Biochemist: Which surface of the target, a DUF4183 domain-containing protein from Bacillales, does this 63-residue minibinder cover?

Here is the target: MKPKAERVSISSVVRYQLMPPYGCPTIFPVQPCPPCPPCPCTPGLLKAETYQFTAFSDGIKNVYTDSDAAGAFSTSGILGPNDVSVTNLFINGILQSPNLYVVQTGVLLLSDVPAKGVPLILQFIKIMS

Here is the starting binder: SNLSYEEMQRELEALQRRYERQLKDIIRYMRAQGFSEDEIDRAIEIMARYMEKQKAKIIRKYQ

Modelled complex:
Amino acid sequence: MKPKAERVSISSVVRYQLMPPYGCPTIFPVQPCPPCPPCPCTPGLLKAETYQFTAFSDGIKNVYTDSDAAGAFSTSGILGPNDVSVTNLFINGILQSPNLYVVQTGVLLLSDVPAKGVPLILQFIKIMS
Amino acid sequence: SNLSYEEMQRELEALQRRYERQLKDIIRYMRAQGFSEDEIDRAIEIMARYMEKQKAKIIRKYQ
């Protein structure tokens, strides 16, 4: 019955010879295992990057893309939920419940049309580890 | 008025055609970009809410 492991491990102890081969004048010590990297004991303050996509409603459309970005008020296009830690949508400064919209890379879908001229702000927060 | 009712029906039909075209285009785009079926279902739900709100706006306009 084959074990599930893909590799056969050698369980023998590798020892350096105390009498080195011809032409080697020194005894080679047993190579120690490299130390494990330190485990973090407590998390420190995590760094975060913030990004903003801003657009202004035309009073008609409910679909927004990267081309809708108001460049003077935006630091990014529309980022996908797998690329950031937090996504918030503000319409006229009011935080929207997530069940009212969909954000995917390059696309924002709204369940209603904001009044003409109303700002839409997607805030993206990427938490670095 | 009969003319107002006919105008409302024309607007509702135009909305329905735009919605169906827009929905097909969004689904095709999302599949081409590799979105999961769950993500596509979420987008379909949002578009359905949009459609119902637009229908209600048209009906109220002619009441």

Structural biologist: It covers a patch of strands and neighbouring loops, with a short helix at one edge. The target's strands offer hydrophobic V102, V107 and L109, bordered by polar N62, Q104, S111 and D112. Two binder helices lie against this patch. All structures and outcomes here are computed rather than measured, with each effect reflecting how a prediction rates the interface.

Biochemist: What does A43→Y, in the binder's second helix, do?

Structural biologist: It is expected to reduce affinity. Alanine only grazes the target's V102 and L109, and with tyrosine the binder cannot be placed reliably. There may be too little room for a ring against those strands.

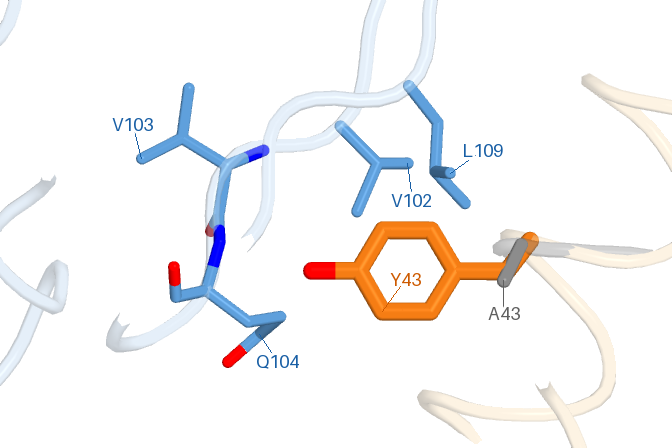
A43→Y laid onto the earlier pose, with the old side chain gray, the new one orange and target V102, V103, Q104 and L109 blue. These views use one predicted model apiece and draw its polar contacts as dashes; the description keeps to bonds found in a majority of the models.

Biochemist: What about M47→H + Q54→Y, further along that helix?

Structural biologist: Predicted affinity falls below that of the start. The binder's M47 lightly brushes target N62, and its Q54 brushes target D112 and V113. With rings replacing both flexible side chains, no dependable pose emerges, and such faint contacts don't reveal which change is responsible.

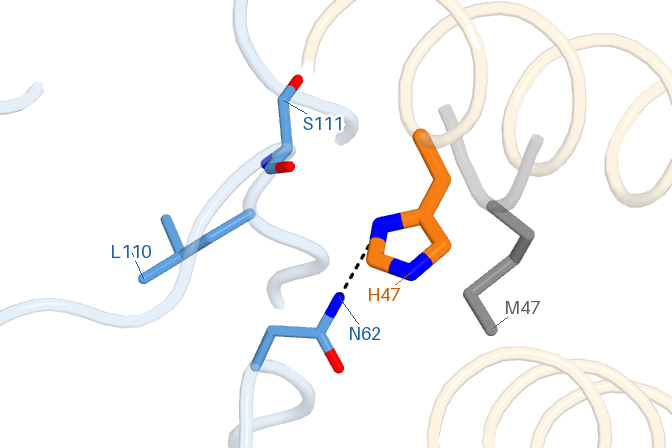
M47→H beside target N62, L110 and S111.

Biochemist: And M30→R + A43→Y, one in each helix?

Structural biologist: This pair is also expected to reduce affinity. The binder's M30 rests against target Q104 beforehand, while the new design's placement is uncertain. Arginine adds a charge there, but the tyrosine is unfavorable by itself, so arginine cannot be judged separately.

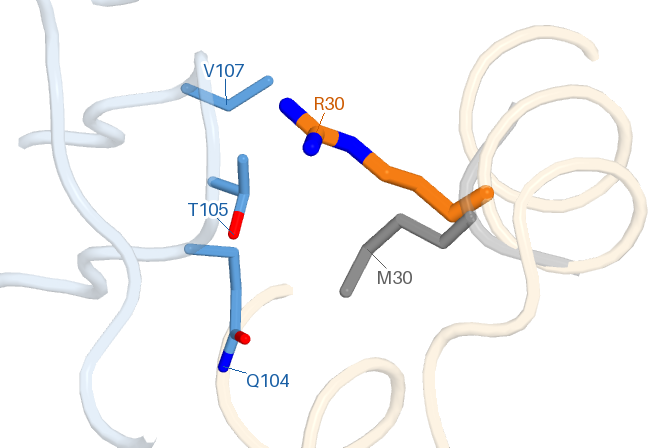
M30→R laid onto the earlier pose, with target Q104, T105 and V107.

Biochemist: How does R42→Q in the second helix fare?

Structural biologist: Binding is predicted to weaken. Arginine lies against target V102 and hydrogen-bonds to the backbone of P98 and Y101. Glutamine, shorter and uncharged, may not reach those backbone atoms, though the resulting pose is too uncertain to confirm that.

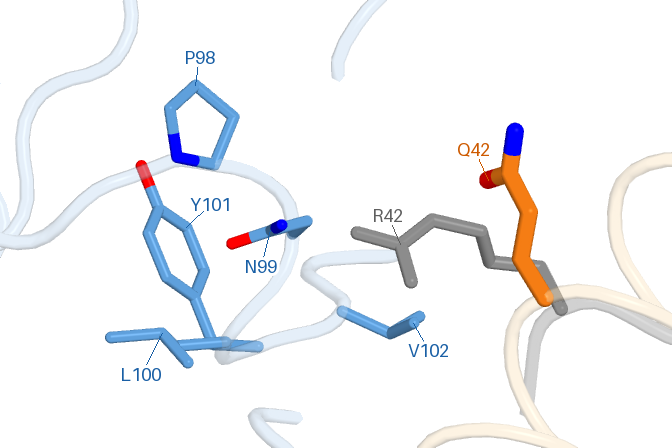
R42→Q with target P98, N99, L100, Y101 and V102.

Biochemist: What happens with M47→T?

Structural biologist: Expected affinity is essentially unchanged. The smaller, branched threonine trades a glancing contact with target N62 for one with L109. Elsewhere, binder Q22 settles against target V63, while binder Y29 loses its packing against target V107. These shifts may cancel, and the start remains the best design so far.

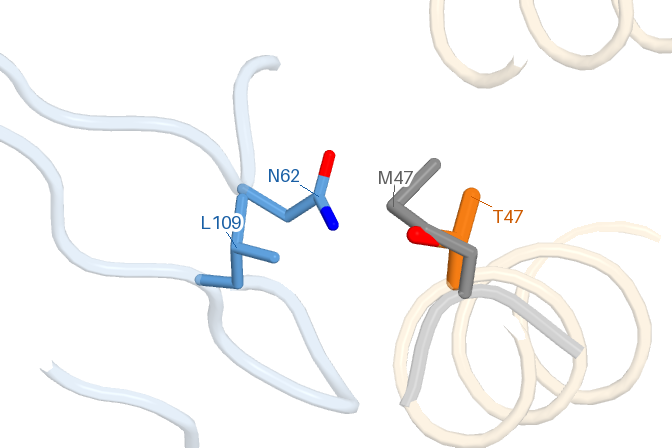
M47→T near target N62 and L109.

Biochemist: What comes of I26→L + Y50→F?

Structural biologist: Together they are expected to reduce affinity. In the first helix, I26 sits against target L109. In the second, Y50 contacts target N62, S111 and V113, and its backbone hydrogen-bonds to that of S111. Moving a branch and removing a hydroxyl sound conservative, yet the combination has no reliable pose.

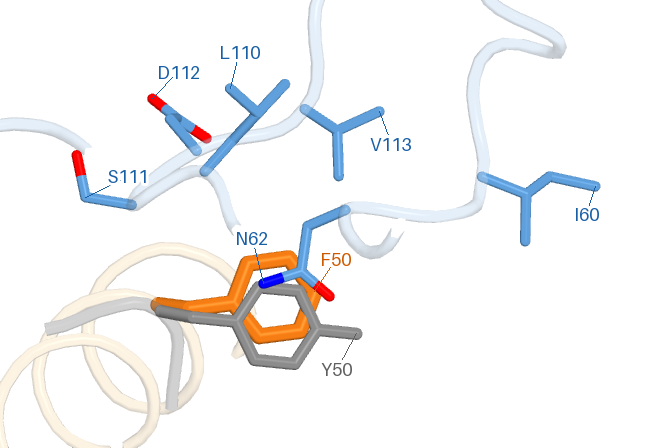
Y50→F among target I60, N62, L110, S111, D112 and V113.

Biochemist: And R49→L, in the second helix?

Structural biologist: That is expected to enhance affinity. Arginine hydrogen-bonds to the backbone of target N99 and leans on S111, whereas leucine keeps only the S111 contact. Leucine suits a helix, is less flexible and has no charge to strip of water, which may outweigh the lost bond. This becomes the best design so far, and L49 carries forward.

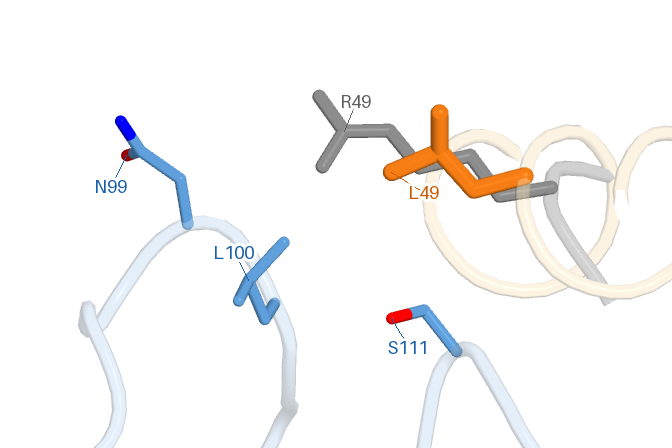
R49→L beside target N99, L100 and S111.

Biochemist: On that background, what does I26→V + Y50→F do?

Structural biologist: Predicted affinity drops sharply. Here binder I26 only skims target V63 and L109, while Y50 retains its contacts around target S111. The new design cannot be positioned with confidence. Valine's shorter reach might compound the loss of the hydroxyl, but this pair doesn't separate them.

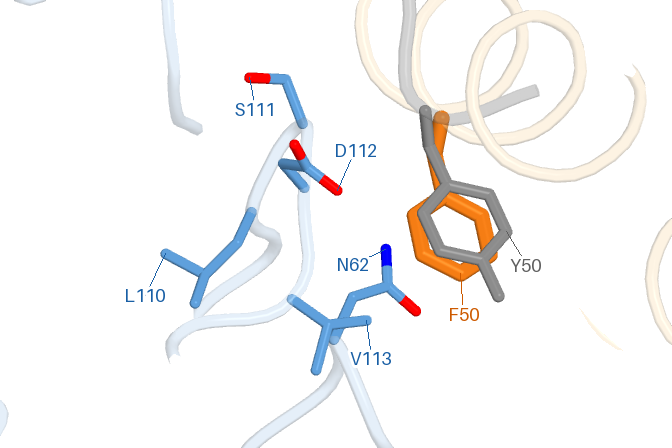
Y50→F with target N62, L110, S111, D112 and V113.

Biochemist: How about R42→E + M47→W?

Structural biologist: They are expected to reduce affinity greatly. In the best design so far, R42 bonds to the backbone of target P98 and touches V102, while M47 now rests on target L109. Glutamate cannot donate a hydrogen bond to a backbone carbonyl, and tryptophan may crowd the strand. Either could explain why no convincing pose remains.

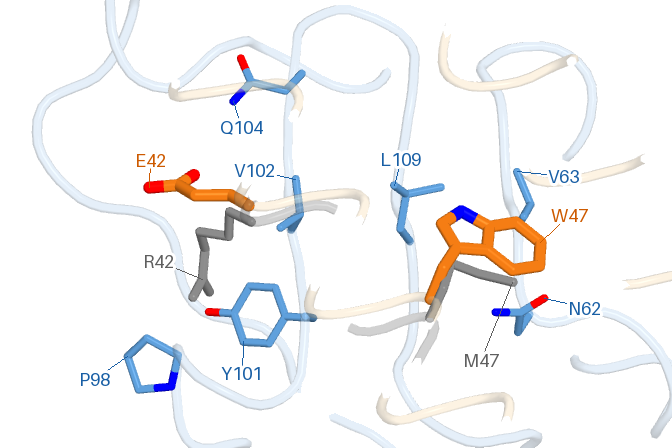
R42→E + M47→W with target N62, V63, P98, Y101, V102, Q104 and L109.

Biochemist: What follows from L49→G + Y50→W?

Structural biologist: A large loss of affinity is predicted. Both original side chains lie against target S111, and without them the binding arrangement is unresolved. Glycine removes a side chain and tends to loosen helices, while tryptophan may be too large for tyrosine's place by the target's loops.

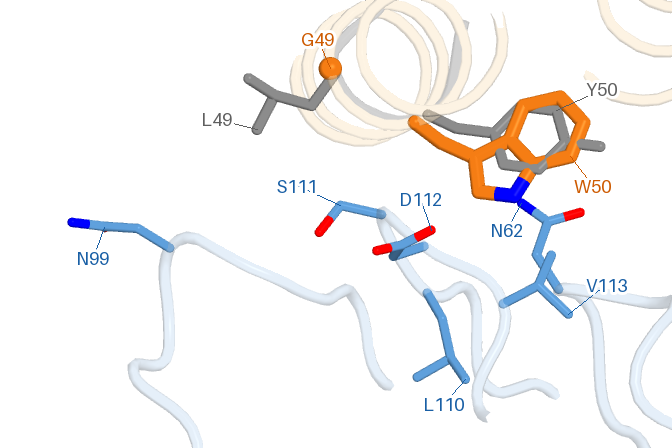
L49→G + Y50→W laid onto the earlier pose, with target N62, N99, L110, S111, D112 and V113.

Biochemist: And Y50→F alone?

Structural biologist: It is expected to reduce affinity. Phenylalanine preserves the contacts with target N62, S111 and V113 and the backbone hydrogen bond, and even adds packing against D112. The contacts therefore don't explain the loss. My inference is that tyrosine's hydroxyl suits these rather polar surroundings.

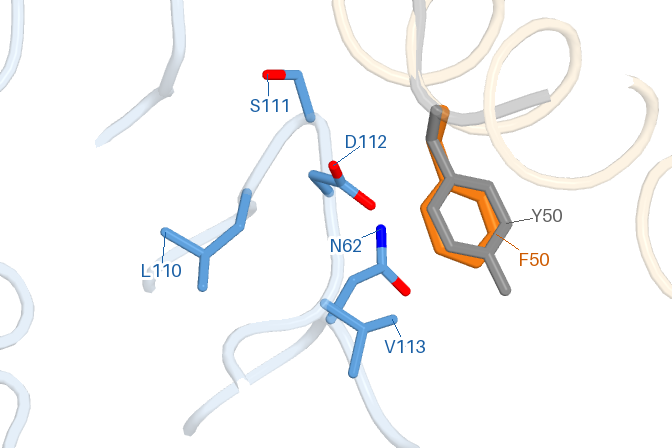
Y50→F alongside target N62, L110, S111, D112 and V113.

Biochemist: What is the effect of I46→P + M47→F?

Structural biologist: Modelled binding is much weaker. The binder's I46 sits at the heart of the patch, against target L100, Y101, L109, L110 and S111, with M47 beside it on L109. No trustworthy pose survives the changes. Proline probably disrupts both that packing and the second helix, although phenylalanine may contribute.

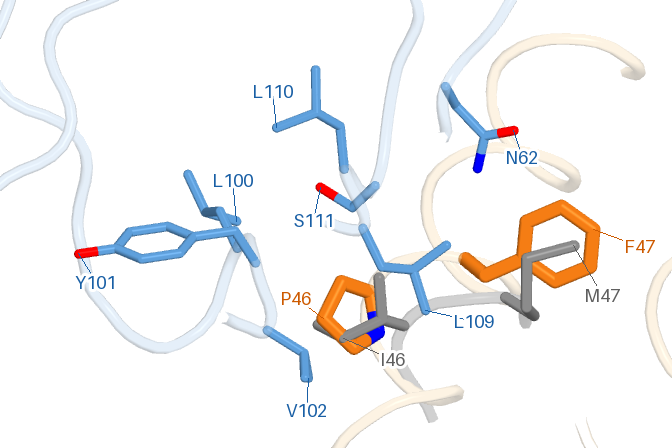
I46→P + M47→F laid onto the earlier pose, with target N62, L100, Y101, V102, L109, L110 and S111.

Biochemist: What about A43→K?

Structural biologist: It is expected to reduce affinity substantially. Alanine's light touch on target V102 and L109 gives way to an uncertain placement. Lysine would bring a long, charged side chain up to hydrophobic residues, and as with tyrosine, lack of space is a plausible cause.

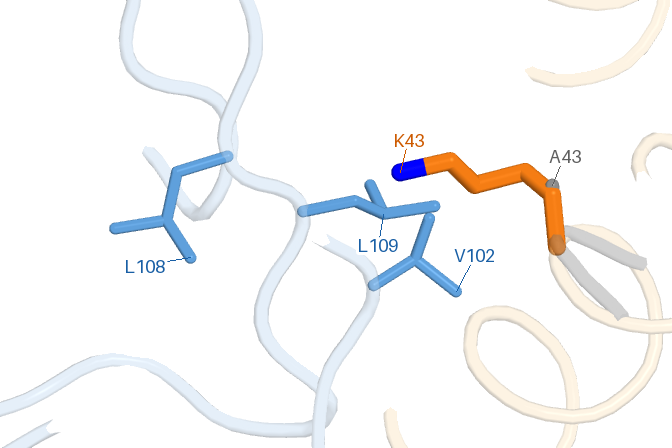
A43→K laid onto the earlier pose, with target V102, L108 and L109.

Biochemist: And A43→M + L49→N?

Structural biologist: Again, predicted affinity falls steeply, and the pose is unreliable. Methionine matches the hydrophobic character of target V102 and L109 but may overfill alanine's space. Asparagine replaces the leucine against target S111 with a polar residue less suited to helices. Neither can be blamed alone.

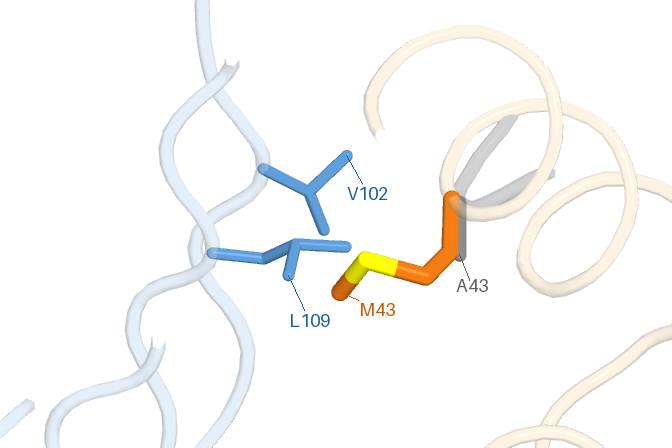
A43→M laid onto the earlier pose, with target V102 and L109.

Biochemist: What do M30→T + F35→K, in the first helix and the connecting loop, do?

Structural biologist: They are expected to enhance affinity. In the best design so far, M30 has no persistent target contact and F35 rests on target Q104. Afterwards, T30 both packs against Q104 and hydrogen-bonds to it, while K35 just grazes target N82. Binder Q33 also gains a hydrogen bond to the backbone of target T105. Polar partners may suit this edge better, though neither change is isolated. Both carry forward with L49.

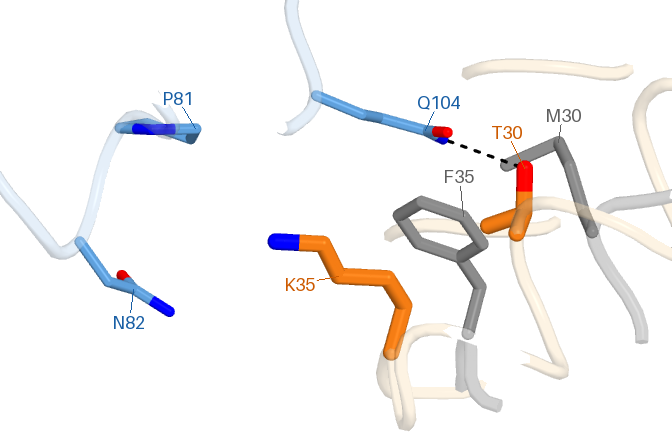
M30→T + F35→K with target P81, N82 and Q104.

Biochemist: How does R18→H, in the first helix, fare?

Structural biologist: Predicted affinity rises. Histidine is shorter than arginine and usually uncharged, but neither makes lasting contact with the target, so the contacts offer no explanation. H18 joins the best design so far.

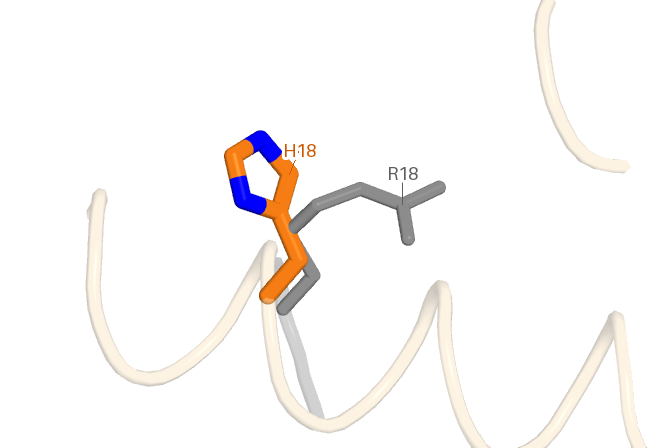
R18→H, with no target residue close enough to be drawn.

Biochemist: What does E37→Q, in the second helix, do?

Structural biologist: It is expected to leave affinity about the same. It removes a negative charge at a position where neither side chain steadily engages the target. The binder keeps E37.

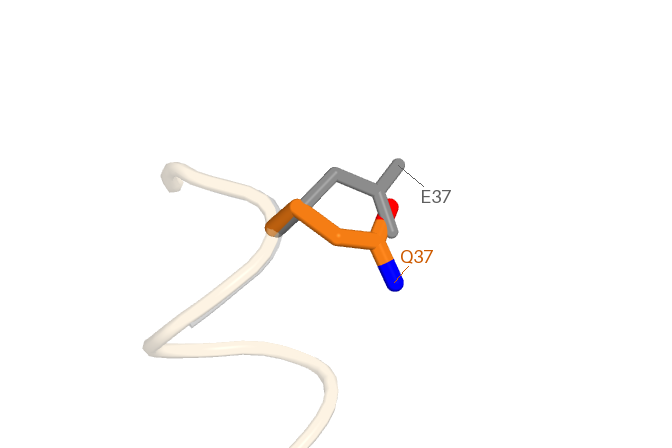
E37→Q, with no target residue near enough to appear.

Biochemist: Which design is best overall?

Structural biologist: The one carrying R18→H + M30→T + F35→K + R49→L. Its interface is confidently modelled, and its predicted affinity is far above that of the start.

Its sequence is: SNLSYEEMQRELEALQRHYERQLKDIIRYTRAQGKSEDEIDRAIEIMALYMEKQKAKIIRKYQ

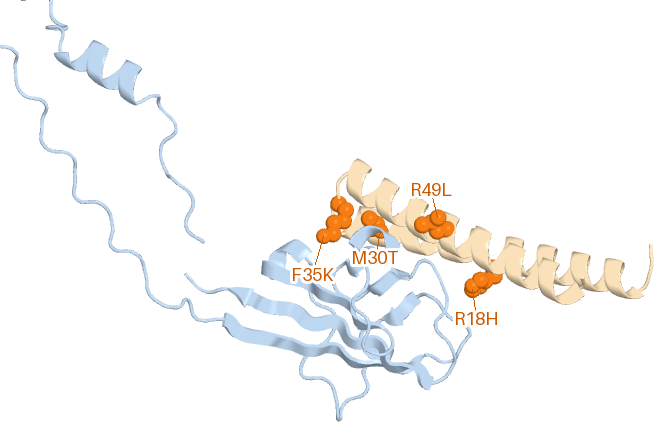
The whole final complex, with the target pale blue, the binder pale orange and side chains that differ from the start as orange spheres.

Biochemist: So what does this target want from a binder?

Structural biologist: The predictions favor a hydrophobic center with polar edges. Binder I46 covers the target's strands around V102 and L109, with I26 also on L109. On one side, the long hydrogen-bond donor R42 reaches the target backbone at P98 and Y101. On the other, binder L49 and Y50 lie against target S111, with leucine preferred to arginine and tyrosine to phenylalanine. Target D112 receives packing from binder K53, a hydrogen bond from Q54 and a salt bridge from K57, though none of these is tested alone.

Along the first helix, binder Q22 meets target V63, the small, polar T30 bonds to target Q104, and binder Y29 and Q33 bond to the backbone of target T105. The predictions favor T30 together with K35 in the binder's loop, and H18 for reasons that remain unclear.

They disfavor large side chains at binder position 43 and the loss of arginine at 42. Position 47 tolerates methionine or threonine, but rings there, like proline at 46 or glycine at 49, appear only in pairs with lower predicted affinity, so they call for caution even though their individual effects are unknown.